A tryptophan with a broad, flat ring sits on a β-strand of the target, an AlkA N-terminal domain-containing protein from Pseudomonas aeruginosa. A nanobody is modelled against this strand and its surroundings. Every structure here is a prediction, and every statement about binding is inferred from those structures without measurement.

Target sequence: MSQPTSPLVLHLPYQSPWEWRQFHQHFALRLLAGVESLGDDHYARSFRANGRPAWFEVRPLAERQVLALSLSPSAHALAAELEARVRRMFDLDSDRAAI

Starting nanobody: QVQLQESGGGLVQAGGSLRLSCAASGGTFIIIAMAWFRQAPGKAREFAAGIRVFEDDTDYEDSVKGRFTISRDNAKNTMYLQMNSLKPEDTAVYYCAAKVLPGVSYDFREEDFKYWGKGTQVTVSS

A model of the two together, with the target as the first chain:
Amino acid sequence: MSQPTSPLVLHLPYQSPWEWRQFHQHFALRLLAGVESLGDDHYARSFRANGRPAWFEVRPLAERQVLALSLSPSAHALAAELEARVRRMFDLDSDRAAI
Amino acid sequence: QVQLQESGGGLVQAGGSLRLSCAASGGTFIIIAMAWFRQAPGKAREFAAGIRVFEDDTDYEDSVKGRFTISRDNAKNTMYLQMNSLKPEDTAVYYCAAKVLPGVSYDFREEDFKYWGKGTQVTVSS
Repeated sequence: MSQPTSPLVLHLPYQSPWEWRQFHQHFALRLLAGVESLGDDHYARSFRANGRPAWFEVRPLAERQVLALSLSPSAHALAAELEARVRRMFDLDSDRAAI
Repeated sequence: QVQLQESGGGLVQAGGSLRLSCAASGGTFIIIAMAWFRQAPGKAREFAAGIRVFEDDTDYEDSVKGRFTISRDNAKNTMYLQMNSLKPEDTAVYYCAAKVLPGVSYDFREEDFKYWGKGTQVTVSS
């Protein structure tokens, strides 16, 4: 099987209430130029994985109540770890309505 | 916002060589691909050569394969196009372009590139 040449996309559900703006404001205060990218509807970060450059990108899809997590081909083997990190970064497993 | 500045264009005789440079600066963007497009007089702008930054792989339009080499300097955020065995048909304005996140298309389609330089003229005399 040849190496992947396309990004991998994962869809990570979240429960309402959940607000992208809350996390956007947090990242905007501490953005690392050249390493992170932030827009109205995405957050992205470059990093190194086993000596290779890699990136991931998170985009909210509010109509579906999911985050789209995209990974560079070089990060494919790290999908489980990156999913776990993104779930923590964006508080995806909290049931705010039950609290 | 990414700013792209080309240099290295000029006049050269057929069979000669030129090396174009494109320096990228500015912004908090993640560049995932860079490419050279060219526009000959009276023709549409077309892809010439591209590099996927994180994969460090390259692609070329058929008419330039074996004559043009695209490369990138890891430390300088600069892309180069080495153009050898130049022909009069290579006469064009050469544009540097960059593709940034968000966006996951790895094709070198012109409409997917968000940032463009002003272009540098290459003229190959017979």

Residues are numbered sequentially along each chain, not by an antibody scheme. The tryptophan is the target's Trp55, and all three binding loops initially reach it: CDR1 through Ile32, CDR2 through Phe54, and CDR3 through Leu101 and Tyr106. Each variant mutates the working design, the best nanobody so far, and is compared with it.

P102K replaces a CDR3 proline that rests against the target's His42. The mutation is predicted to diminish binding and is dropped. The nanobody can no longer be placed reliably, perhaps because the flexible lysine removes a restraint on the loop.

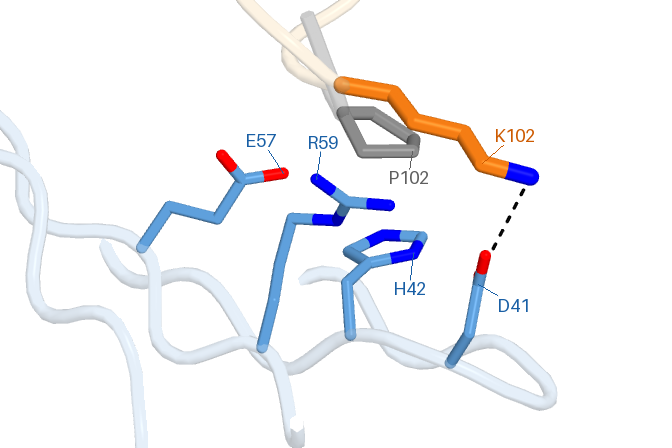
P102K is shown with the old side chain in gray, the new one in orange, and target residues Asp41, His42, Glu57 and Arg59 in blue. Here and below, any dashes link polar atoms that lie close in one sampled model; the text goes by what most predictions agree on, which may be fewer bonds.

G103I adds a side chain to a CDR3 glycine whose backbone hydrogen-bonds to the target's Glu57. This variant scores above the working design and replaces it. Ile103 keeps the bond and touches target Trp55 and Pro7, while binder Val104 leaves Pro7. Covering these nonpolar rings probably supplies the gain.

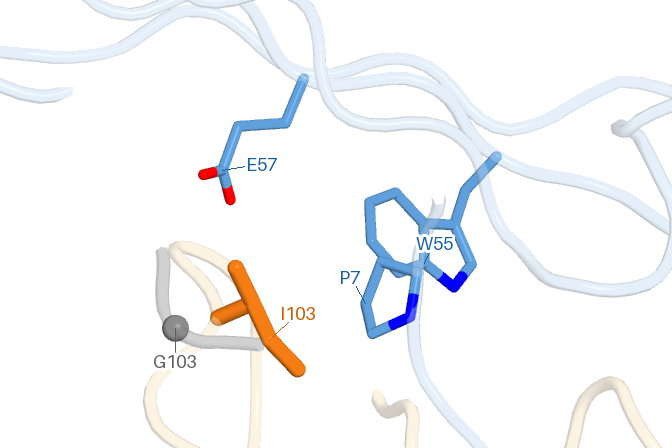
G103I beside target Pro7, Trp55 and Glu57.

L101F enlarges a CDR3 leucine lying against target Ala44 and Trp55. Predicted binding is essentially unchanged, so leucine stays. The ring additionally reaches target Ser37, His42 and Glu57, but CDR1 loses contacts with Ala44, Arg45 and Trp55, which may cancel the benefit.

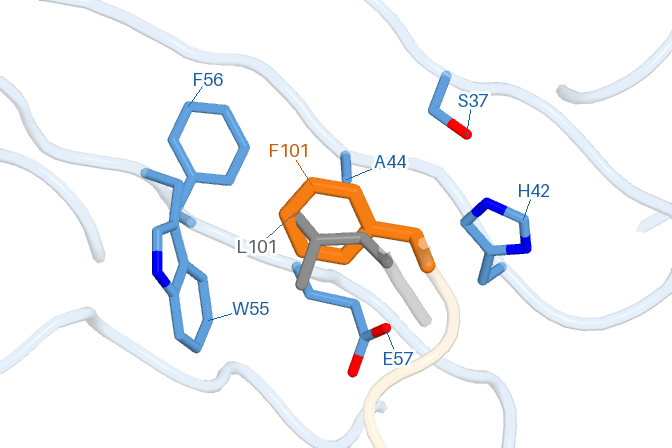
L101F among target Ser37, His42, Ala44, Trp55 and Glu57.

I30F+I32N alters CDR1, where Ile30 touches target Val35 to Ser37 and Ala44 to Ser46, and Ile32 touches Trp55. The pair is computed to be strongly unfavorable and is discarded. No dependable complex emerges. Crowding by phenylalanine or the polarity of asparagine could be responsible.

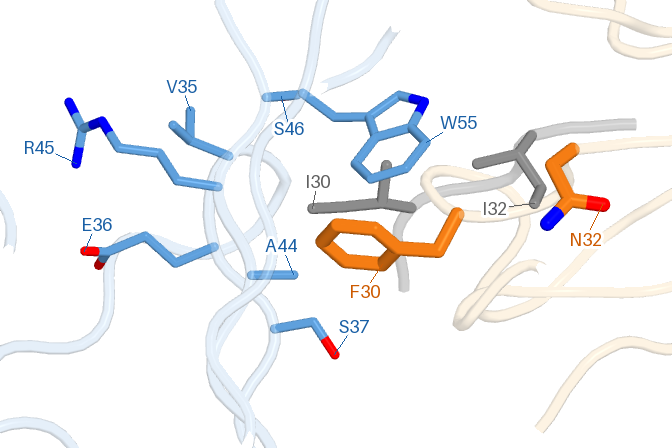
I30F+I32N near target Val35 to Ser37, Ala44 to Ser46, and Trp55.

I30V trims one carbon from the isoleucine spanning those same two target segments. It scores below the working design, and isoleucine is retained. Val30 touches only target Glu36, suggesting that the longer branch is needed to reach across the patch.

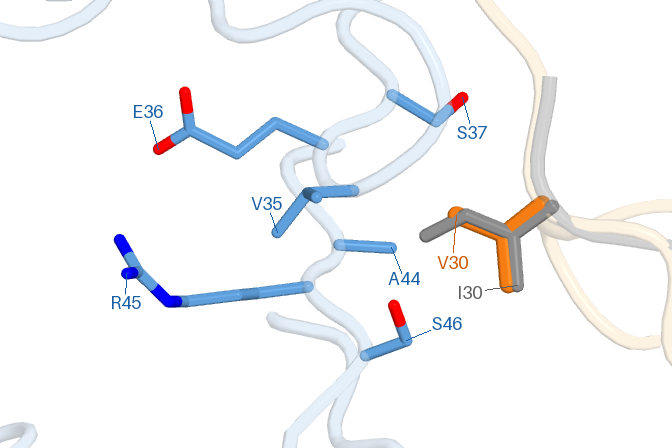
I30V with target Val35 to Ser37 and Ala44 to Ser46.

E55V removes the charge from a CDR2 glutamate that contacts target Pro73. Predicted binding diminishes sharply, and the mutation is rejected. The nanobody's placement becomes uncertain, an effect that the modest proline contact does not explain.

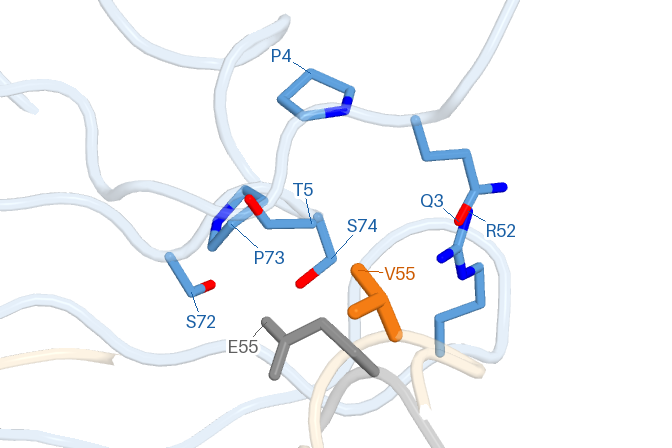
E55V near target Thr5, Arg52 and Pro73.

F29T+L101F changes CDR1's Phe29, which only grazes target Gly34 and Glu36, together with the leucine on target Ala44 and Trp55. The combination is predicted to boost binding and becomes the working design. Phe101 again extends to target Ser37, His42 and Glu57, and Pro102 reaches target Arg59. Thr29 has no stable partner, but the backbone of binder Thr28 now hydrogen-bonds to that of target Gly34, while Ile30 trades several contacts for one with Gly34. Since L101F alone is neutral, F29T appears to matter, by itself or with Phe101, perhaps by letting CDR1 resettle.

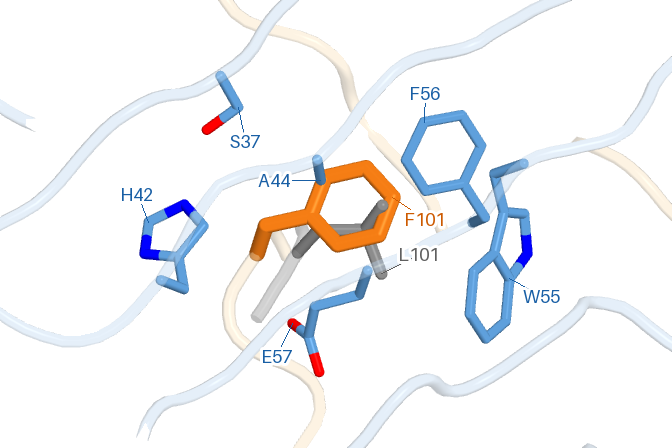
The L101F mutation of the pair, with target Ser37, His42, Ala44, Trp55 and Glu57.

P102E puts an acid in place of the proline, now touching target His42 and Arg59. The variant scores far below the working design and is set aside. It has no well-defined binding mode, despite the nearby arginine. Because both charges fare poorly here, proline's shape is probably what counts.

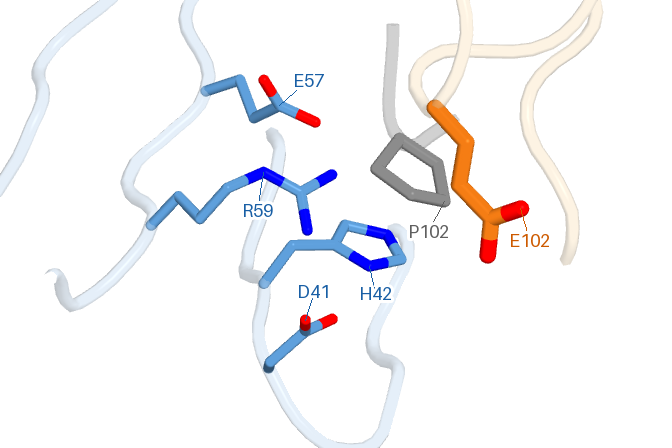
P102E beside target Asp41, His42, Glu57 and Arg59.

F54Y+F101Y adds a hydroxyl to two binder rings. Phe54 lies against target Ser46, Pro53, Ala54 and Trp55, and Phe101 against target Ser37, His42, Ala44, Trp55 and Glu57. The result is computed to be highly unfavorable, so both phenylalanines stay. The model cannot place the nanobody with certainty, and either hydroxyl might be hard to bury.

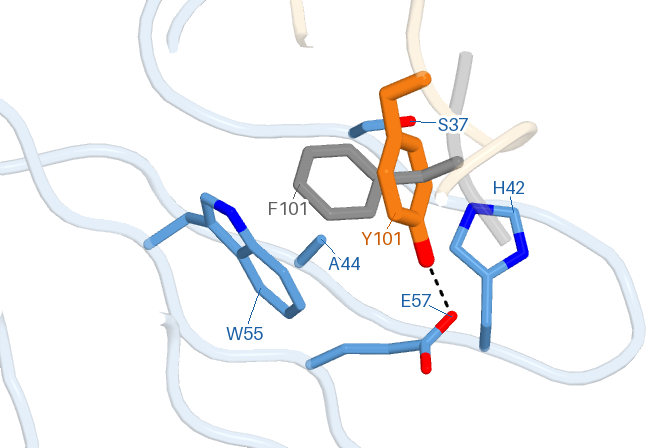
The F101Y mutation of the pair, amid target Ser37, His42, Ala44, Trp55 and Glu57.

E55D shortens the glutamate beside target Pro73 while preserving its charge. It is predicted to diminish binding greatly and is not kept. The nanobody shifts: Asp55 meets target Thr5, and Thr28 loses its hold on target Ala33 and Gly34. Taken with E55V, this suggests that glutamate's length matters and charge alone is insufficient.

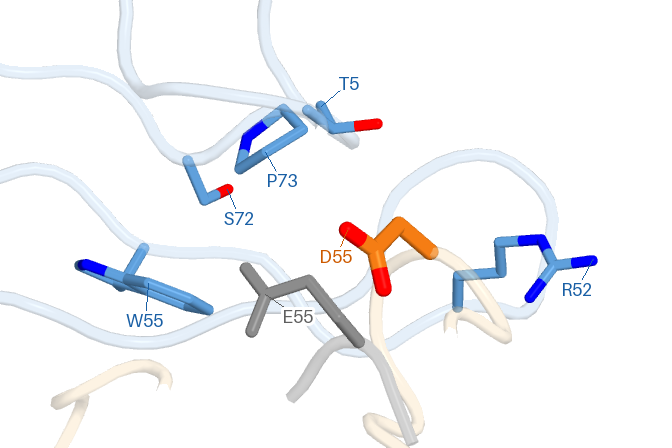
E55D with target Thr5, Arg52, Trp55 and Pro73.

I31R places a charge at a CDR1 position with no persistent target contact. The variant scores about level with the working design, which keeps Ile31. Arginine finds no partner either, which probably explains the tolerance, although the backbone bond from Thr28 to target Gly34 is lost.

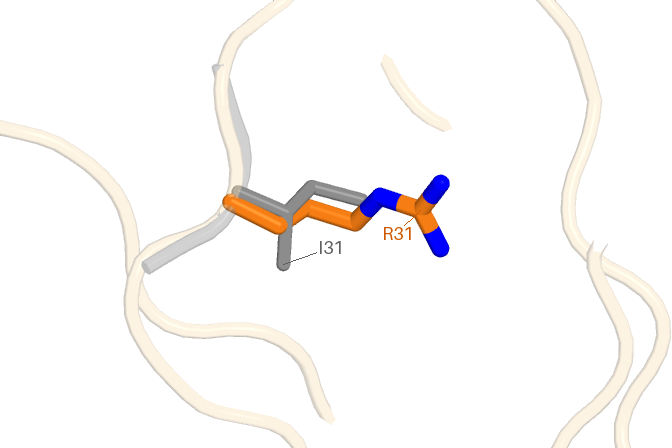
I31R, with no target residue near enough to draw.

F101Y alone modifies the ring seated among target Ser37, His42, Ala44, Trp55 and Glu57. Computed binding diminishes steeply, and phenylalanine remains. No reliable arrangement is found, possibly because the hydroxyl lacks room. This mutation could account for the F54Y+F101Y result, leaving the effect of F54Y unknown.

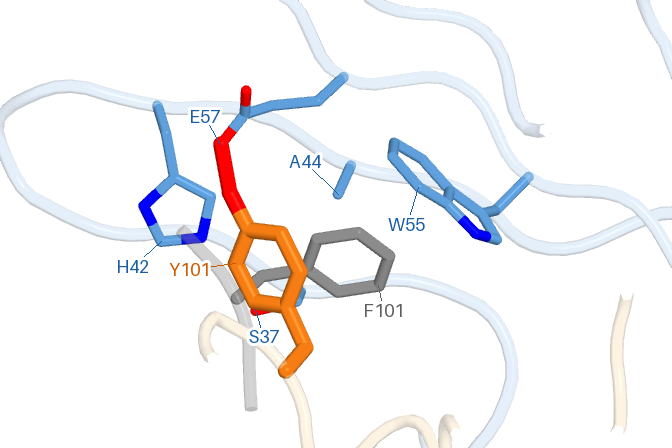
F101Y against target Ser37, His42, Ala44, Trp55 and Glu57.

I103Y introduces an aromatic ring where isoleucine touches target Trp55 and bonds through its backbone to Glu57. The mutation is computed to be favorable and is carried forward. Tyr103 preserves both interactions and regains target Pro7, likely because its broader side chain spans the two target rings. Elsewhere, binder Thr29 gains a hydrogen bond to target Ser37, Ile30 returns to target Ser37 and Arg45, and Tyr106 leaves target Ser6 and Pro7.

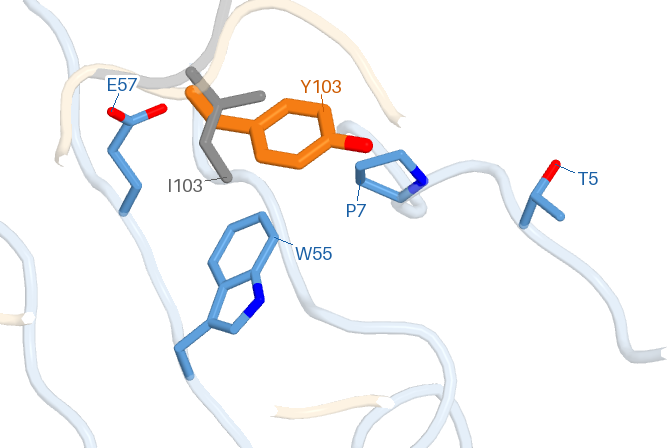
I103Y beside target Thr5, Pro7, Trp55 and Glu57.

F101Y is now made with Tyr103 present, the old ring still lying by target His42, Ala44 and Trp55. It scores far below the working design and is dropped. The complex is again poorly defined, so the intolerance seems independent of the change at binder position 103.

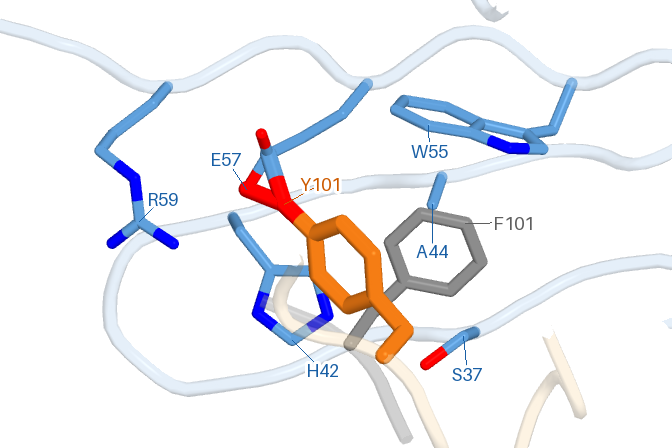
F101Y with target Ser37, His42, Ala44, Trp55, Glu57 and Arg59.

F101H substitutes a smaller, polar ring at the same site. Binding is predicted to diminish, so Phe101 is retained. Histidine hydrogen-bonds to target Glu57 but no longer reaches Ser37, and binder Thr28 loses its bond to target Gly34. The new bond apparently fails to repay these losses and the cost of burying a polar ring.

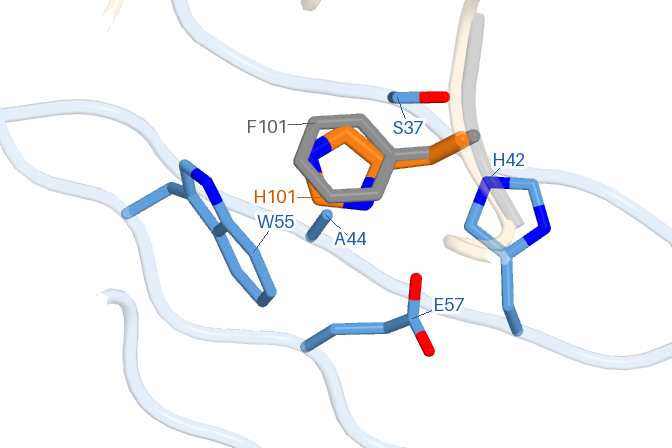
F101H among target Ser37, His42, Ala44, Trp55 and Glu57.

T28N+P102L replaces the threonine that touches target Ala33 and bonds to Gly34, along with the proline against target His42 and Arg59. The pair is computed to be very unfavorable and is discarded. No trustworthy placement results. Losing proline fits the earlier pattern, though T28N may contribute.

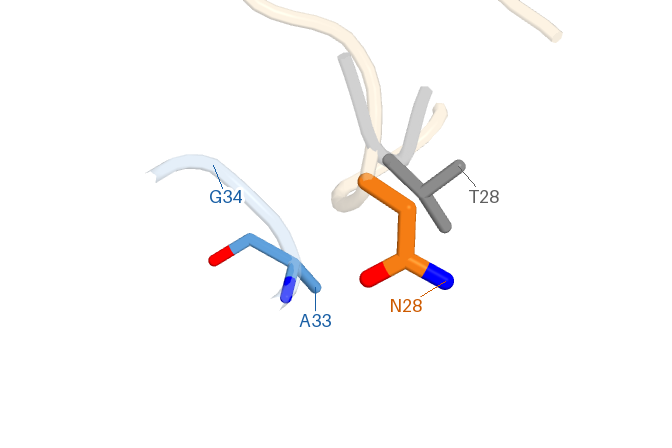
T28N near target Ala33 and Gly34, with the variant laid onto the earlier design's pose.

Y103E exchanges the ring covering target Pro7 and Trp55 for an acid. It scores below the working design, and tyrosine stays. Glu103 loses those contacts and the backbone bond, merely brushing target Glu57. Lost nonpolar coverage and repulsion between the acids are plausible causes.

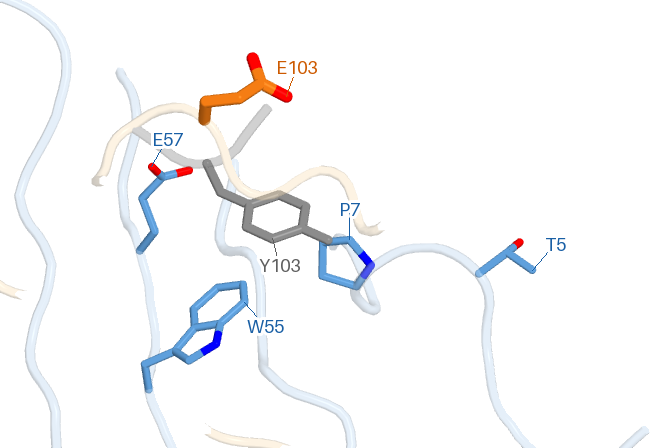
Y103E near target Thr5, Pro7, Trp55 and Glu57.

The best design carries F29T+L101F+G103Y. It scores far above the starting nanobody, and its interface is predicted with confidence.

Final sequence: QVQLQESGGGLVQAGGSLRLSCAASGGTTIIIAMAWFRQAPGKAREFAAGIRVFEDDTDYEDSVKGRFTISRDNAKNTMYLQMNSLKPEDTAVYYCAAKVFPYVSYDFREEDFKYWGKGTQVTVSS

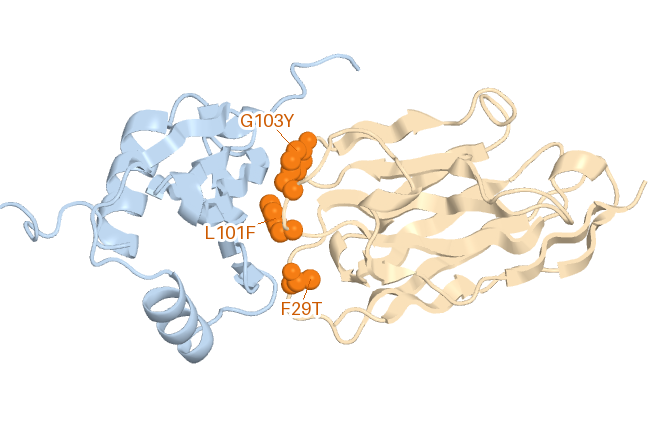
The final complex, with the target in pale blue, the binder in pale orange, and side chains that differ from the start as orange spheres.

Against this target, the predictions favor surrounding Trp55 with aromatic binder residues: phenylalanine at 54 and 101, and tyrosine at 103, which also covers target Pro7 and keeps a backbone bond to Glu57. They favor proline at 102 and the reach of isoleucine at 30, with Thr28 and Thr29 hydrogen-bonding to target Gly34 and Ser37. Glutamate is preferred at binder position 55, although the final contacts do not show why. The changes they disfavor are a hydroxyl or polar ring at 101, replacement of Pro102, an acid at 103, and shorter side chains at 30 or 55.